# Substitutions in an antibody Fv against a DUF3052 protein

One arginine in a target loop lay where both antibody chains met, paired with a VH glutamate and flanked by a VH tryptophan and a VL leucine. It belonged to a strongly basic site on a DUF3052 domain-containing protein from Actinomycetota.

Target sequence: MTAGYSGTPLFKKLGVKAEHRLVLLHAPSGWEVPELPDGVRVLRRGMAGDVIVAFYKEHKALVKDAPKFTALAPGCALWIAWPRKAGGHVSDIAEQDLRDLLLPTGLVDVKVAALDDDWSGLKFLWRKGS

Starting design: VH: EVQLVESGGGLVQPGGSLRLSCAASGFTFSDYDMNWVRQAPGKGLEWVSWIYDSGAPSYYADSVKGRFTISRDNAKNSLSLQMNSLRDEDTAVYYCAREEKLQPYNVMAVWGQGTTVTVSS VL: DIQMTQSPSSVSASVGDRVTITCRASQGILISLAWYQQKPGKAPKFLIYAANNLQSGVPSRFSGSGSGTDFTLTISSLQPEDFATYYCLQEEVIPLTFGGGTKVEIK

Backbone model:
Amino acid sequence: MTAGYSGTPLFKKLGVKAEHRLVLLHAPSGWEVPELPDGVRVLRRGMAGDVIVAFYKEHKALVKDAPKFTALAPGCALWIAWPRKAGGHVSDIAEQDLRDLLLPTGLVDVKVAALDDDWSGLKFLWRKGS
Amino acid sequence: EVQLVESGGGLVQPGGSLRLSCAASGFTFSDYDMNWVRQAPGKGLEWVSWIYDSGAPSYYADSVKGRFTISRDNAKNSLSLQMNSLRDEDTAVYYCAREEKLQPYNVMAVWGQGTTVTVSS
Amino acid sequence: DIQMTQSPSSVSASVGDRVTITCRASQGILISLAWYQQKPGKAPKFLIYAANNLQSGVPSRFSGSGSGTDFTLTISSLQPEDFATYYCLQEEVIPLTFGGGTKVEIK
């Protein structure tokens, strides 16, 4: 099993392909995407990625950072990750908060997934024709 | 006026420790990622460490990993570098630098004046 | 890690000369490249971000170009205050890495 489970590997859930720039913002220490395709570069800063996964534990941090996502390139996939309640975590972020904050910017949510036991993810893309 | 002022440098023997501080003023410190950069006498610039605006995670150059710890206190507008197990090659001027987010890119645009660390037997 | 090879290590020039400094990355960094000026005993001064974007207040005789692996800083007409050491910095990948520096000296 390439991901330790019979399910979809995390890189595939995220949409990471060969030669992509994968940006991990505010990721917990030691958090990684296993079994990345050939030529993927993992970055820890900036908005110049093909796939960005940005981690938030608190609503106020998400609100502070949201304007930065207006700089995403066309075609960039933005995943916002927040603590899973099913993993026993307490957080002031709900899935609808992400939509309320980001839909007005022109980003649209296209997919929800559990990224792992601790993190939920909601994928955003630029609205076509925006 | 935006200012960064480093302090805590001095003379220390190999194997010793120092704690550097960087005092920030004139801006909302908690909005900015911070860096330490050093320059050995007569040498070029070397990036040392970076910390997110929230205080975690942090990243280090391989040359200092496991010996140096970057930290920040957003309530006190201060950045720190705890330096342990110091070596002769750690002798340098140490600068703190504020990360500017000139979207979609980042850059160390605001620098302090530096503080000198000398590691000598 | 990405290694930055900066050349030349020094250049002797006169006021009014055109000076060109190059920086080559060991791997592609798109345009995530900054340039700094440093005078003796002073902190580095930020000049250019994202390869070619001049910081406000930097004289227009400074310009940057390049993408991928090959980058250039040009001073079109050298002035007395431009005698300094110049560094490139890649900001794409942690650890961040500087070029070795180019010292611009009076001829």
């Amino acid at each position: 099993m390439t991901a330790g489970y019979s399910g979809t590997p995390l890189f595939k859930k995220l949409g990471v392909k060969a030669e992509h720039r994968l940006v991990l913002l505010h990721a917990p220490s030691g958090w990684e995407v296993p079994e990345l395709p050939d030529g993927v570069r993992v970055l820890r800063r900036g908005m110049a990625g093909d796939v960005i996964v940005a981690f938030y534990k608190e609503h106020k941090a998400l609100v502070k950072d949201a304007p930065k996502f207006t700089a995403l390139a066309p075609g960039c996939a933005l995943w916002i990750a927040w603590p899973r309640k099913a993993g026993g975590h307490v957080s002031d972020i709900a899935e609808q908060d992400l939509r309320d904050l980001l839909l007005p910017t022109g980003l649209v949510d296209v997919k929800v997934a559990a990224l792992d036991d601790d993190w939920s993810g909601l994928k955003f893309l630029w609205r076509k024709g925006s | 006026e935006v200012q960064l002022v480093e302090s805590g440098g001095g003379l220390v023997q190999p194997g010793g420790s120092l704690r550097l501080s960087c005092a920030a003023s004139g801006f909302t410190f908690s909005d900015y990622d911070m860096n330490w950069v050093r320059q050995a006498p007569g040498k070029g610039l070397e990036w040392v460490s970076w910390i997110y605006d929230s205080g975690a995670p942090s990243y280090y150059a391989d040359s200092v990993k496991g010996r140096f710890t970057i930290s920040r206190d957003n309530a006190k507008n201060s950045l720190s570098l705890q330096m342990n197990s110091l070596r002769d090659e750690d002798t340098a001027v140490y600068y703190c630098a504020r990360e500017e987010k000139l979207q979609p890119y980042n850059v160390m645009a605001v620098w302090g004046q530096g503080t000198t660390v000398t590691v000598s037997s | 890690d990405i290694q930055m090879t900066q050349s030349p290590s020094s250049v002797s020039a006169s006021v009014g000369d055109r000076v060109t400094i190059t920086c080559r990355a060991s791997q592609g960094i798109l345009i995530s490249l900054a340039w700094y000026q440093q005078k003796p005993g002073k902190a580095p001064k930020f000049l250019i971000y994202a390869a070619n974007n001049l910081q406000s207040g930097v004289p227009s005789r400074f310009s940057g170009s390049g993408s991928g692996t090959d980058f250039t800083l040009t001073i079109s007409s050298l002035q007395p205050e431009d005698f300094a050491t110049y560094y490139c910095l890649q900001e794409e990948v942690i650890p961040l890495t500087f070029g070795g520096g180019t010292k611009v000296e009076i001829k």

All structures and binding effects described here were computed, not measured in a laboratory. Each variant was built on the working design, the best one so far. Binder residues are labelled VH or VL and numbered sequentially along each chain.

## VH alanine 56 to aspartate

VH Ala56, in CDR-H2, had no consistent contact with the target. The aspartate variant was superior by the score and became the working design. The new side chain only grazed target Lys57, so general attraction to the basic surface may explain the gain.

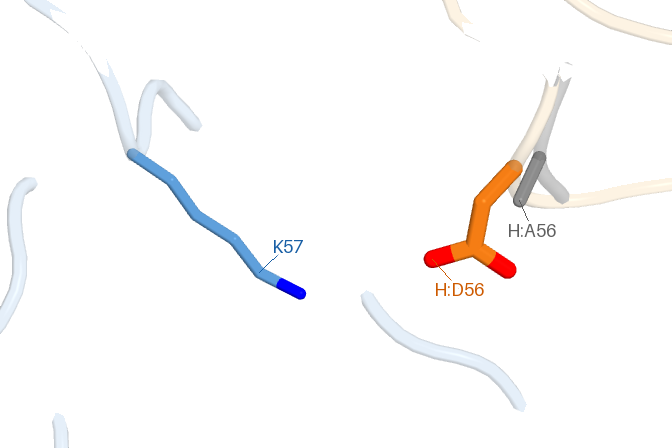
VH alanine 56 to aspartate, with the old side chain gray, the new one orange and target Lys57 blue. The close-ups each come from a single predicted structure, whose polar contacts are dashed; the discussion ignores those that don't recur across predictions.

## VH aspartate 53 to arginine and VL leucine 96 to phenylalanine

VH Asp53, in CDR-H2, formed a salt bridge with target Lys64 and lay near target Asp65. VL Leu96, in CDR-L3, rested against target Arg45. This variant was far less likely to bind, by the model, and was dropped. It could not be placed reliably on the target. Charge reversal, added bulk or both may have been responsible.

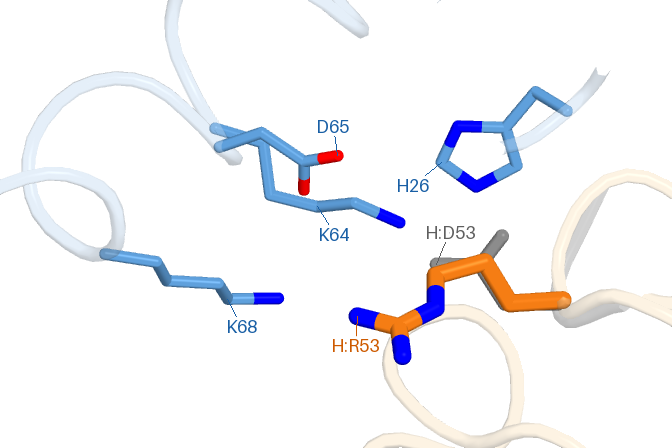
VH aspartate 53 to arginine, overlaid on the earlier pose, with target His26, Lys64, Asp65 and Lys68.

## VH asparagine 106 to glutamine

In CDR-H3, VH Asn106 just brushed target Arg45 and Gly46. Glutamine outperformed it in silico and was kept. The new residue lay against target Arg45 and made a backbone hydrogen bond to it, while VH Asp53 gained a hydrogen bond to target His26. The longer side chain probably fitted the arginine more closely.

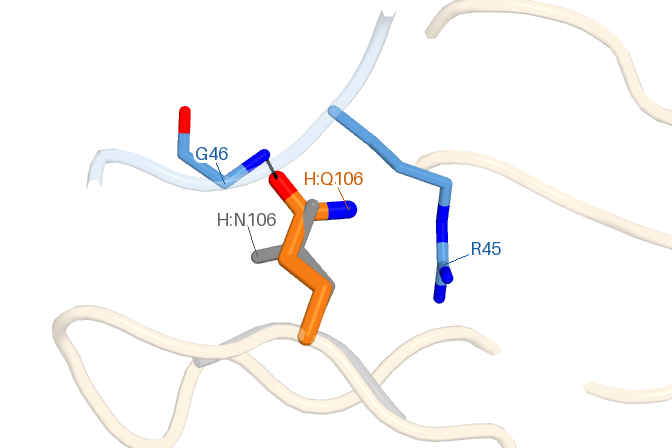
VH asparagine 106 to glutamine, with target Arg45 and Gly46.

## VH glutamine 103 to glutamate and proline 104 to aspartate

In the same loop, VH Gln103 touched target Ala71. VH Pro104 sat against target Met47 and Ala48, sharing a main-chain hydrogen bond with the methionine. The pair was predicted to be severely damaging and was rejected. No dependable binding arrangement emerged. Burying charge beside these nonpolar residues may have been costly, though neither substitution was tested alone.

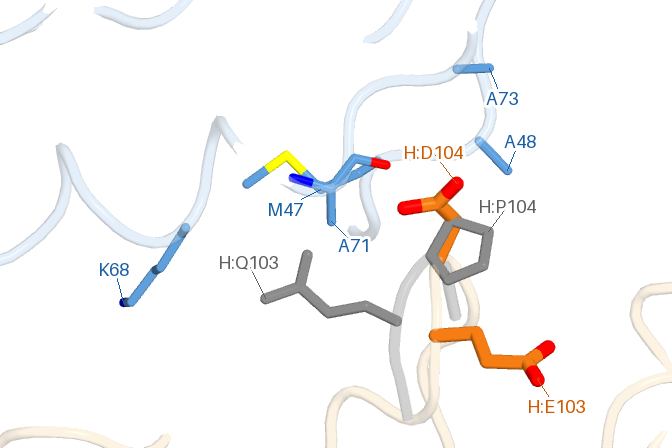
VH glutamine 103 to glutamate and proline 104 to aspartate, overlaid on the earlier pose, with target Met47, Ala48 and Ala71.

## VH lysine 101 to leucine

VH Lys101, in CDR-H3, held its positive charge close to target Lys68. The leucine variant was expected to be a stronger binder and was carried forward. Leucine settled against that lysine, and VH Gln103 gained a hydrogen bond to the lysine's backbone. Nonpolar contact had plausibly replaced repulsion.

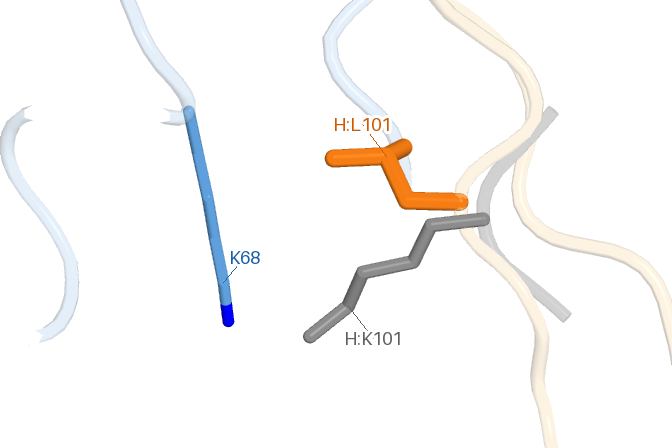
VH lysine 101 to leucine, with target Lys68.

## VH aspartate 31 to threonine

VH Asp31, in CDR-H1, made only glancing contact with target Lys64 and Lys68. Threonine underperformed in silico, so aspartate stayed. Although threonine leaned on target Lys64, VH Gln103 lost its hydrogen bond to target Lys68. Removing a negative charge near both lysines may have cost more than the packing returned.

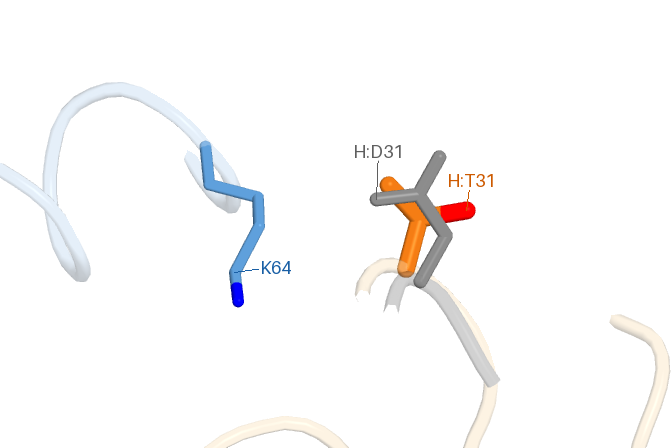
VH aspartate 31 to threonine, with target Lys64.

## VH proline 57 to serine and glutamine 103 to glycine

VH Pro57, in CDR-H2, rested on target His26, while VH Gln103 bonded to the backbone of target Lys68 and touched target Ala71. The model rated this variant more likely to bind, and both substitutions were kept.

Serine hydrogen-bonded to the backbone of target Ala27, whereas glycine scarcely reached Ala71. VH Asp56 now packed against and hydrogen-bonded to target His26, and VH Leu101 reached target Met47. More flexible loops may have seated better, but neither substitution can be credited alone.

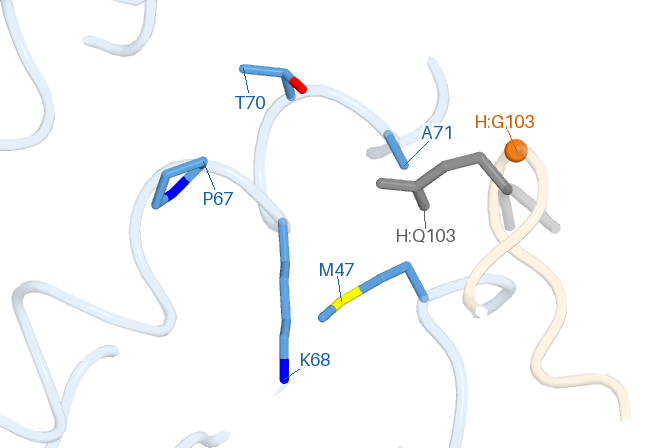
VH glutamine 103 to glycine, with target Met47, Lys68 and Ala71.

## VH tyrosine 59 to arginine and tyrosine 105 to asparagine

VH Tyr59, in CDR-H2, lay against target Arg44, and VH Tyr105, in CDR-H3, against target Ala48. Far inferior by the score, the variant was discarded.

The new arginine faced the like charge of Arg44, and asparagine hardly met Ala48. VL Ile94 gained contact with target Arg45, but VH Trp50 lost target Arg44 and VH Asp56 lost target His26. Repulsion and lost aromatic packing could both have contributed.

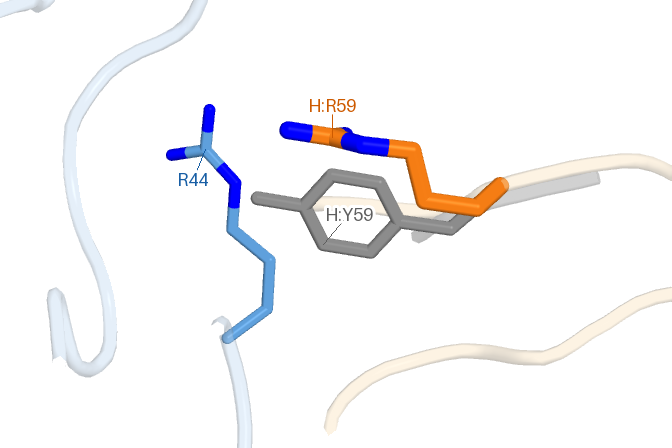
VH tyrosine 59 to arginine, with target Arg44.

## VH proline 104 to arginine

VH Pro104 still contacted target Met47 and Ala48. Arginine was predicted to be tolerated, without a clear gain, and proline remained. The variant preserved those contacts, including the main-chain hydrogen bond. It also reached target Ala71 and Ala73, bonding to the backbone of Ala71. The contacts did not explain why these additions brought no benefit.

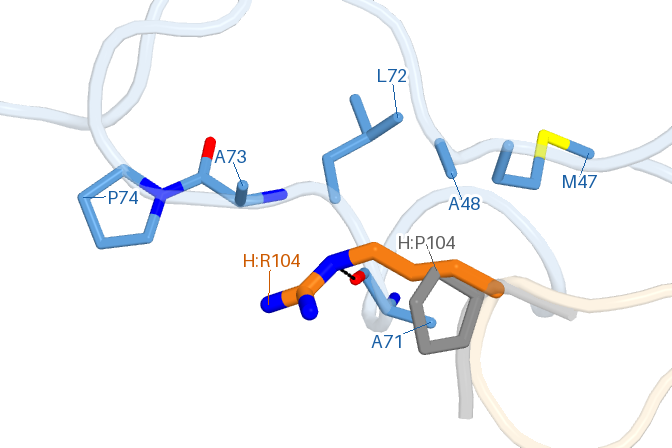
VH proline 104 to arginine, with target Met47, Ala48, Ala71 and Ala73.

## VL isoleucine 29 to lysine

VL Ile29, in CDR-L1, skimmed target Arg21 and Arg41. Lysine performed about equally in silico and was not adopted. It formed a salt bridge with target Glu19 and a backbone hydrogen bond to target Arg41. However, VL Gln27 lost its bond to Arg41, and VL Ile31 replaced VL Leu30 against Arg21. Gains and losses apparently cancelled.

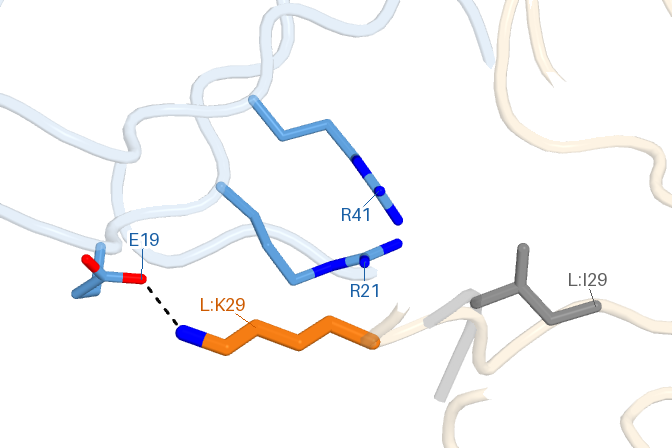
VL isoleucine 29 to lysine, with target Glu19, Arg21 and Arg41.

## VL glutamate 92 to aspartate

VL Glu92, in CDR-L3, formed salt bridges with target Arg21 and Arg41 and lay against target Arg41 and Leu43. The variant was comparable by the score, leaving the working design unchanged. The shorter acid kept the salt bridges but lost the packing, suggesting that charge mattered more than length.

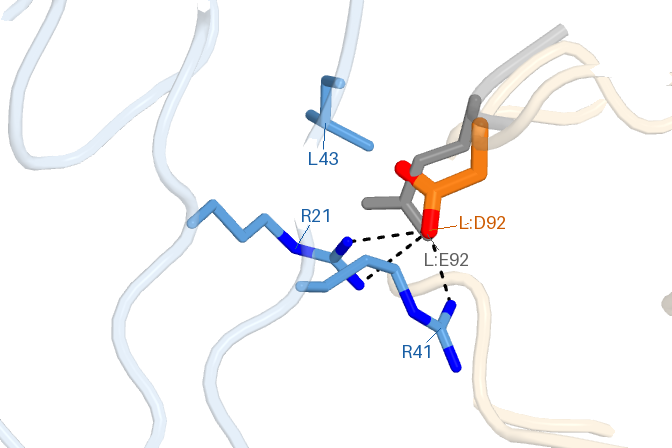
VL glutamate 92 to aspartate, with target Arg21, Arg41 and Leu43.

## VH tyrosine 52 to isoleucine

VH Tyr52, in CDR-H2, hydrogen-bonded to the target backbone at Leu24, His26 and Arg44, and nestled against target Leu25 and His26. Expected to be a weaker binder, the variant was set aside. Isoleucine only grazed His26, VH Asp56 lost its hold on that histidine, and VH Asp53 lost a salt bridge with target Lys68. The tyrosine's ring and hydroxyl probably anchored the loop.

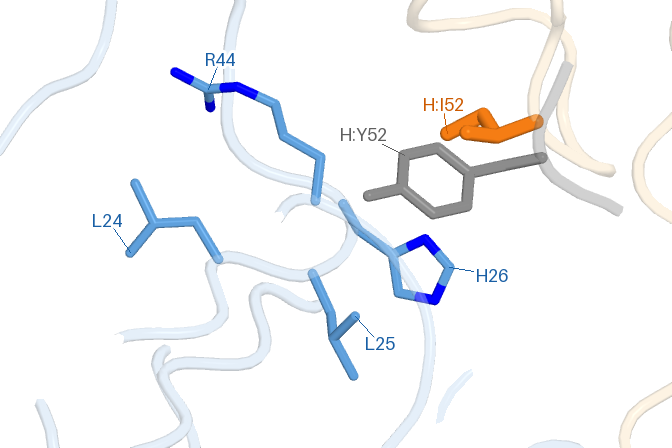
VH tyrosine 52 to isoleucine, with target Leu24, Leu25, His26 and Arg44.

## VL leucine 30 to asparagine and glutamate 92 to glycine

VL Leu30, in CDR-L1, rested on target Arg21, and VL Glu92 engaged target Arg21, Arg41 and Leu43. The combination was predicted to be damaging and was not kept. Asparagine made only faint contact with Arg21, as did glycine with Leu43, although VH Gln106 gained contact with target Gly46. The missing salt bridges were a likely cause, but losing leucine may also have mattered.

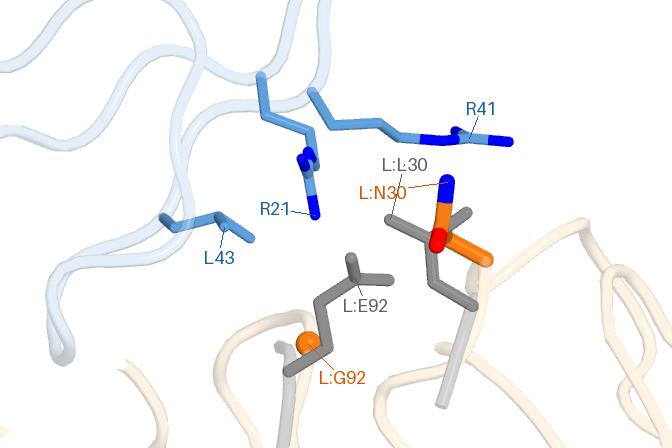
VL leucine 30 to asparagine and glutamate 92 to glycine, with target Arg21, Arg41 and Leu43.

## VH aspartate 31 to glutamate

VH Asp31 still lay at the fringe of target Lys64 and Lys68. By the model, the variant was about as likely to bind, and aspartate was retained. Glutamate lightly touched Lys68. Set beside the threonine result, this suggested that negative charge counted for more here than close contact.

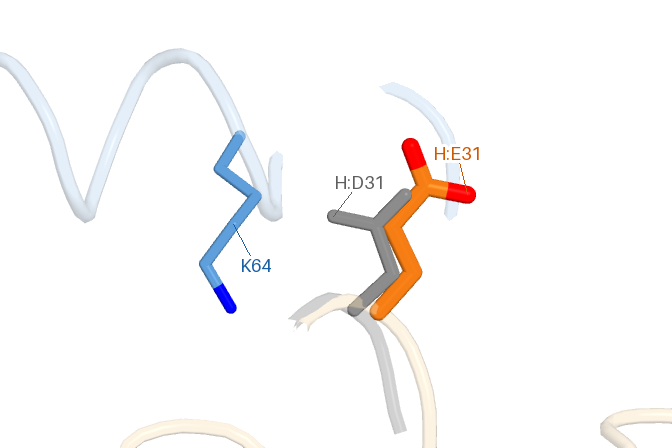
VH aspartate 31 to glutamate, with target Lys64.

## The final design

The best design carried five VH substitutions: alanine 56 to aspartate, proline 57 to serine, lysine 101 to leucine, glutamine 103 to glycine and asparagine 106 to glutamine. It far outperformed the start in silico, and its interface was predicted with confidence.

Final design: VH: EVQLVESGGGLVQPGGSLRLSCAASGFTFSDYDMNWVRQAPGKGLEWVSWIYDSGDSSYYADSVKGRFTISRDNAKNSLSLQMNSLRDEDTAVYYCAREELLGPYQVMAVWGQGTTVTVSS VL: DIQMTQSPSSVSASVGDRVTITCRASQGILISLAWYQQKPGKAPKFLIYAANNLQSGVPSRFSGSGSGTDFTLTISSLQPEDFATYYCLQEEVIPLTFGGGTKVEIK

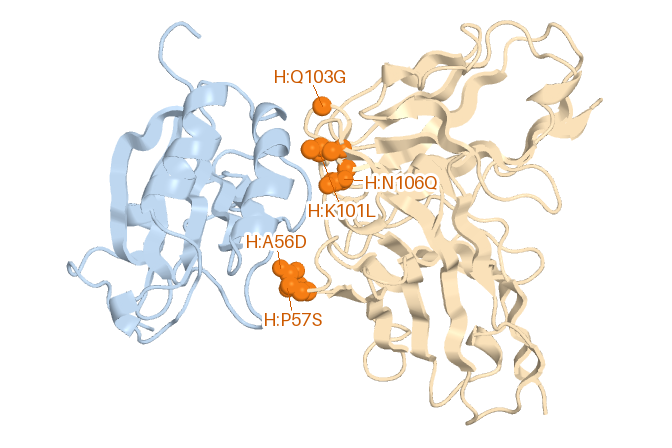
The final complex, with the target pale blue, the binder pale orange and side chains that differ from the start as orange spheres.

## What this target wants from a binder

The predictions favored acids facing the target's basic residues: VL Glu92 at Arg21 and Arg41, and VH Asp53 and Asp31 near Lys64 and Lys68. Either acid served at VL 92 and VH 31. VH Glu99 paired with target Arg45 but was never varied.

They also favored aromatic VH Tyr52 and Tyr59 around target His26 and Arg44, with small polar residues at VH 56 and 57. In CDR-H3, VH Leu101 suited target Met47 and Lys68, VH Gln106 suited target Arg45, and either proline or arginine at VH 104 preserved the main-chain bond to Met47.

The model argued against positive charge at VH 101, loss of the acid at VH 31 and loss of the tyrosine at VH 52. Less certainly, because the evidence came from paired substitutions, it disfavored arginine at VH 53 or 59, acids at VH 103 and 104, and removing the charge at VL 92.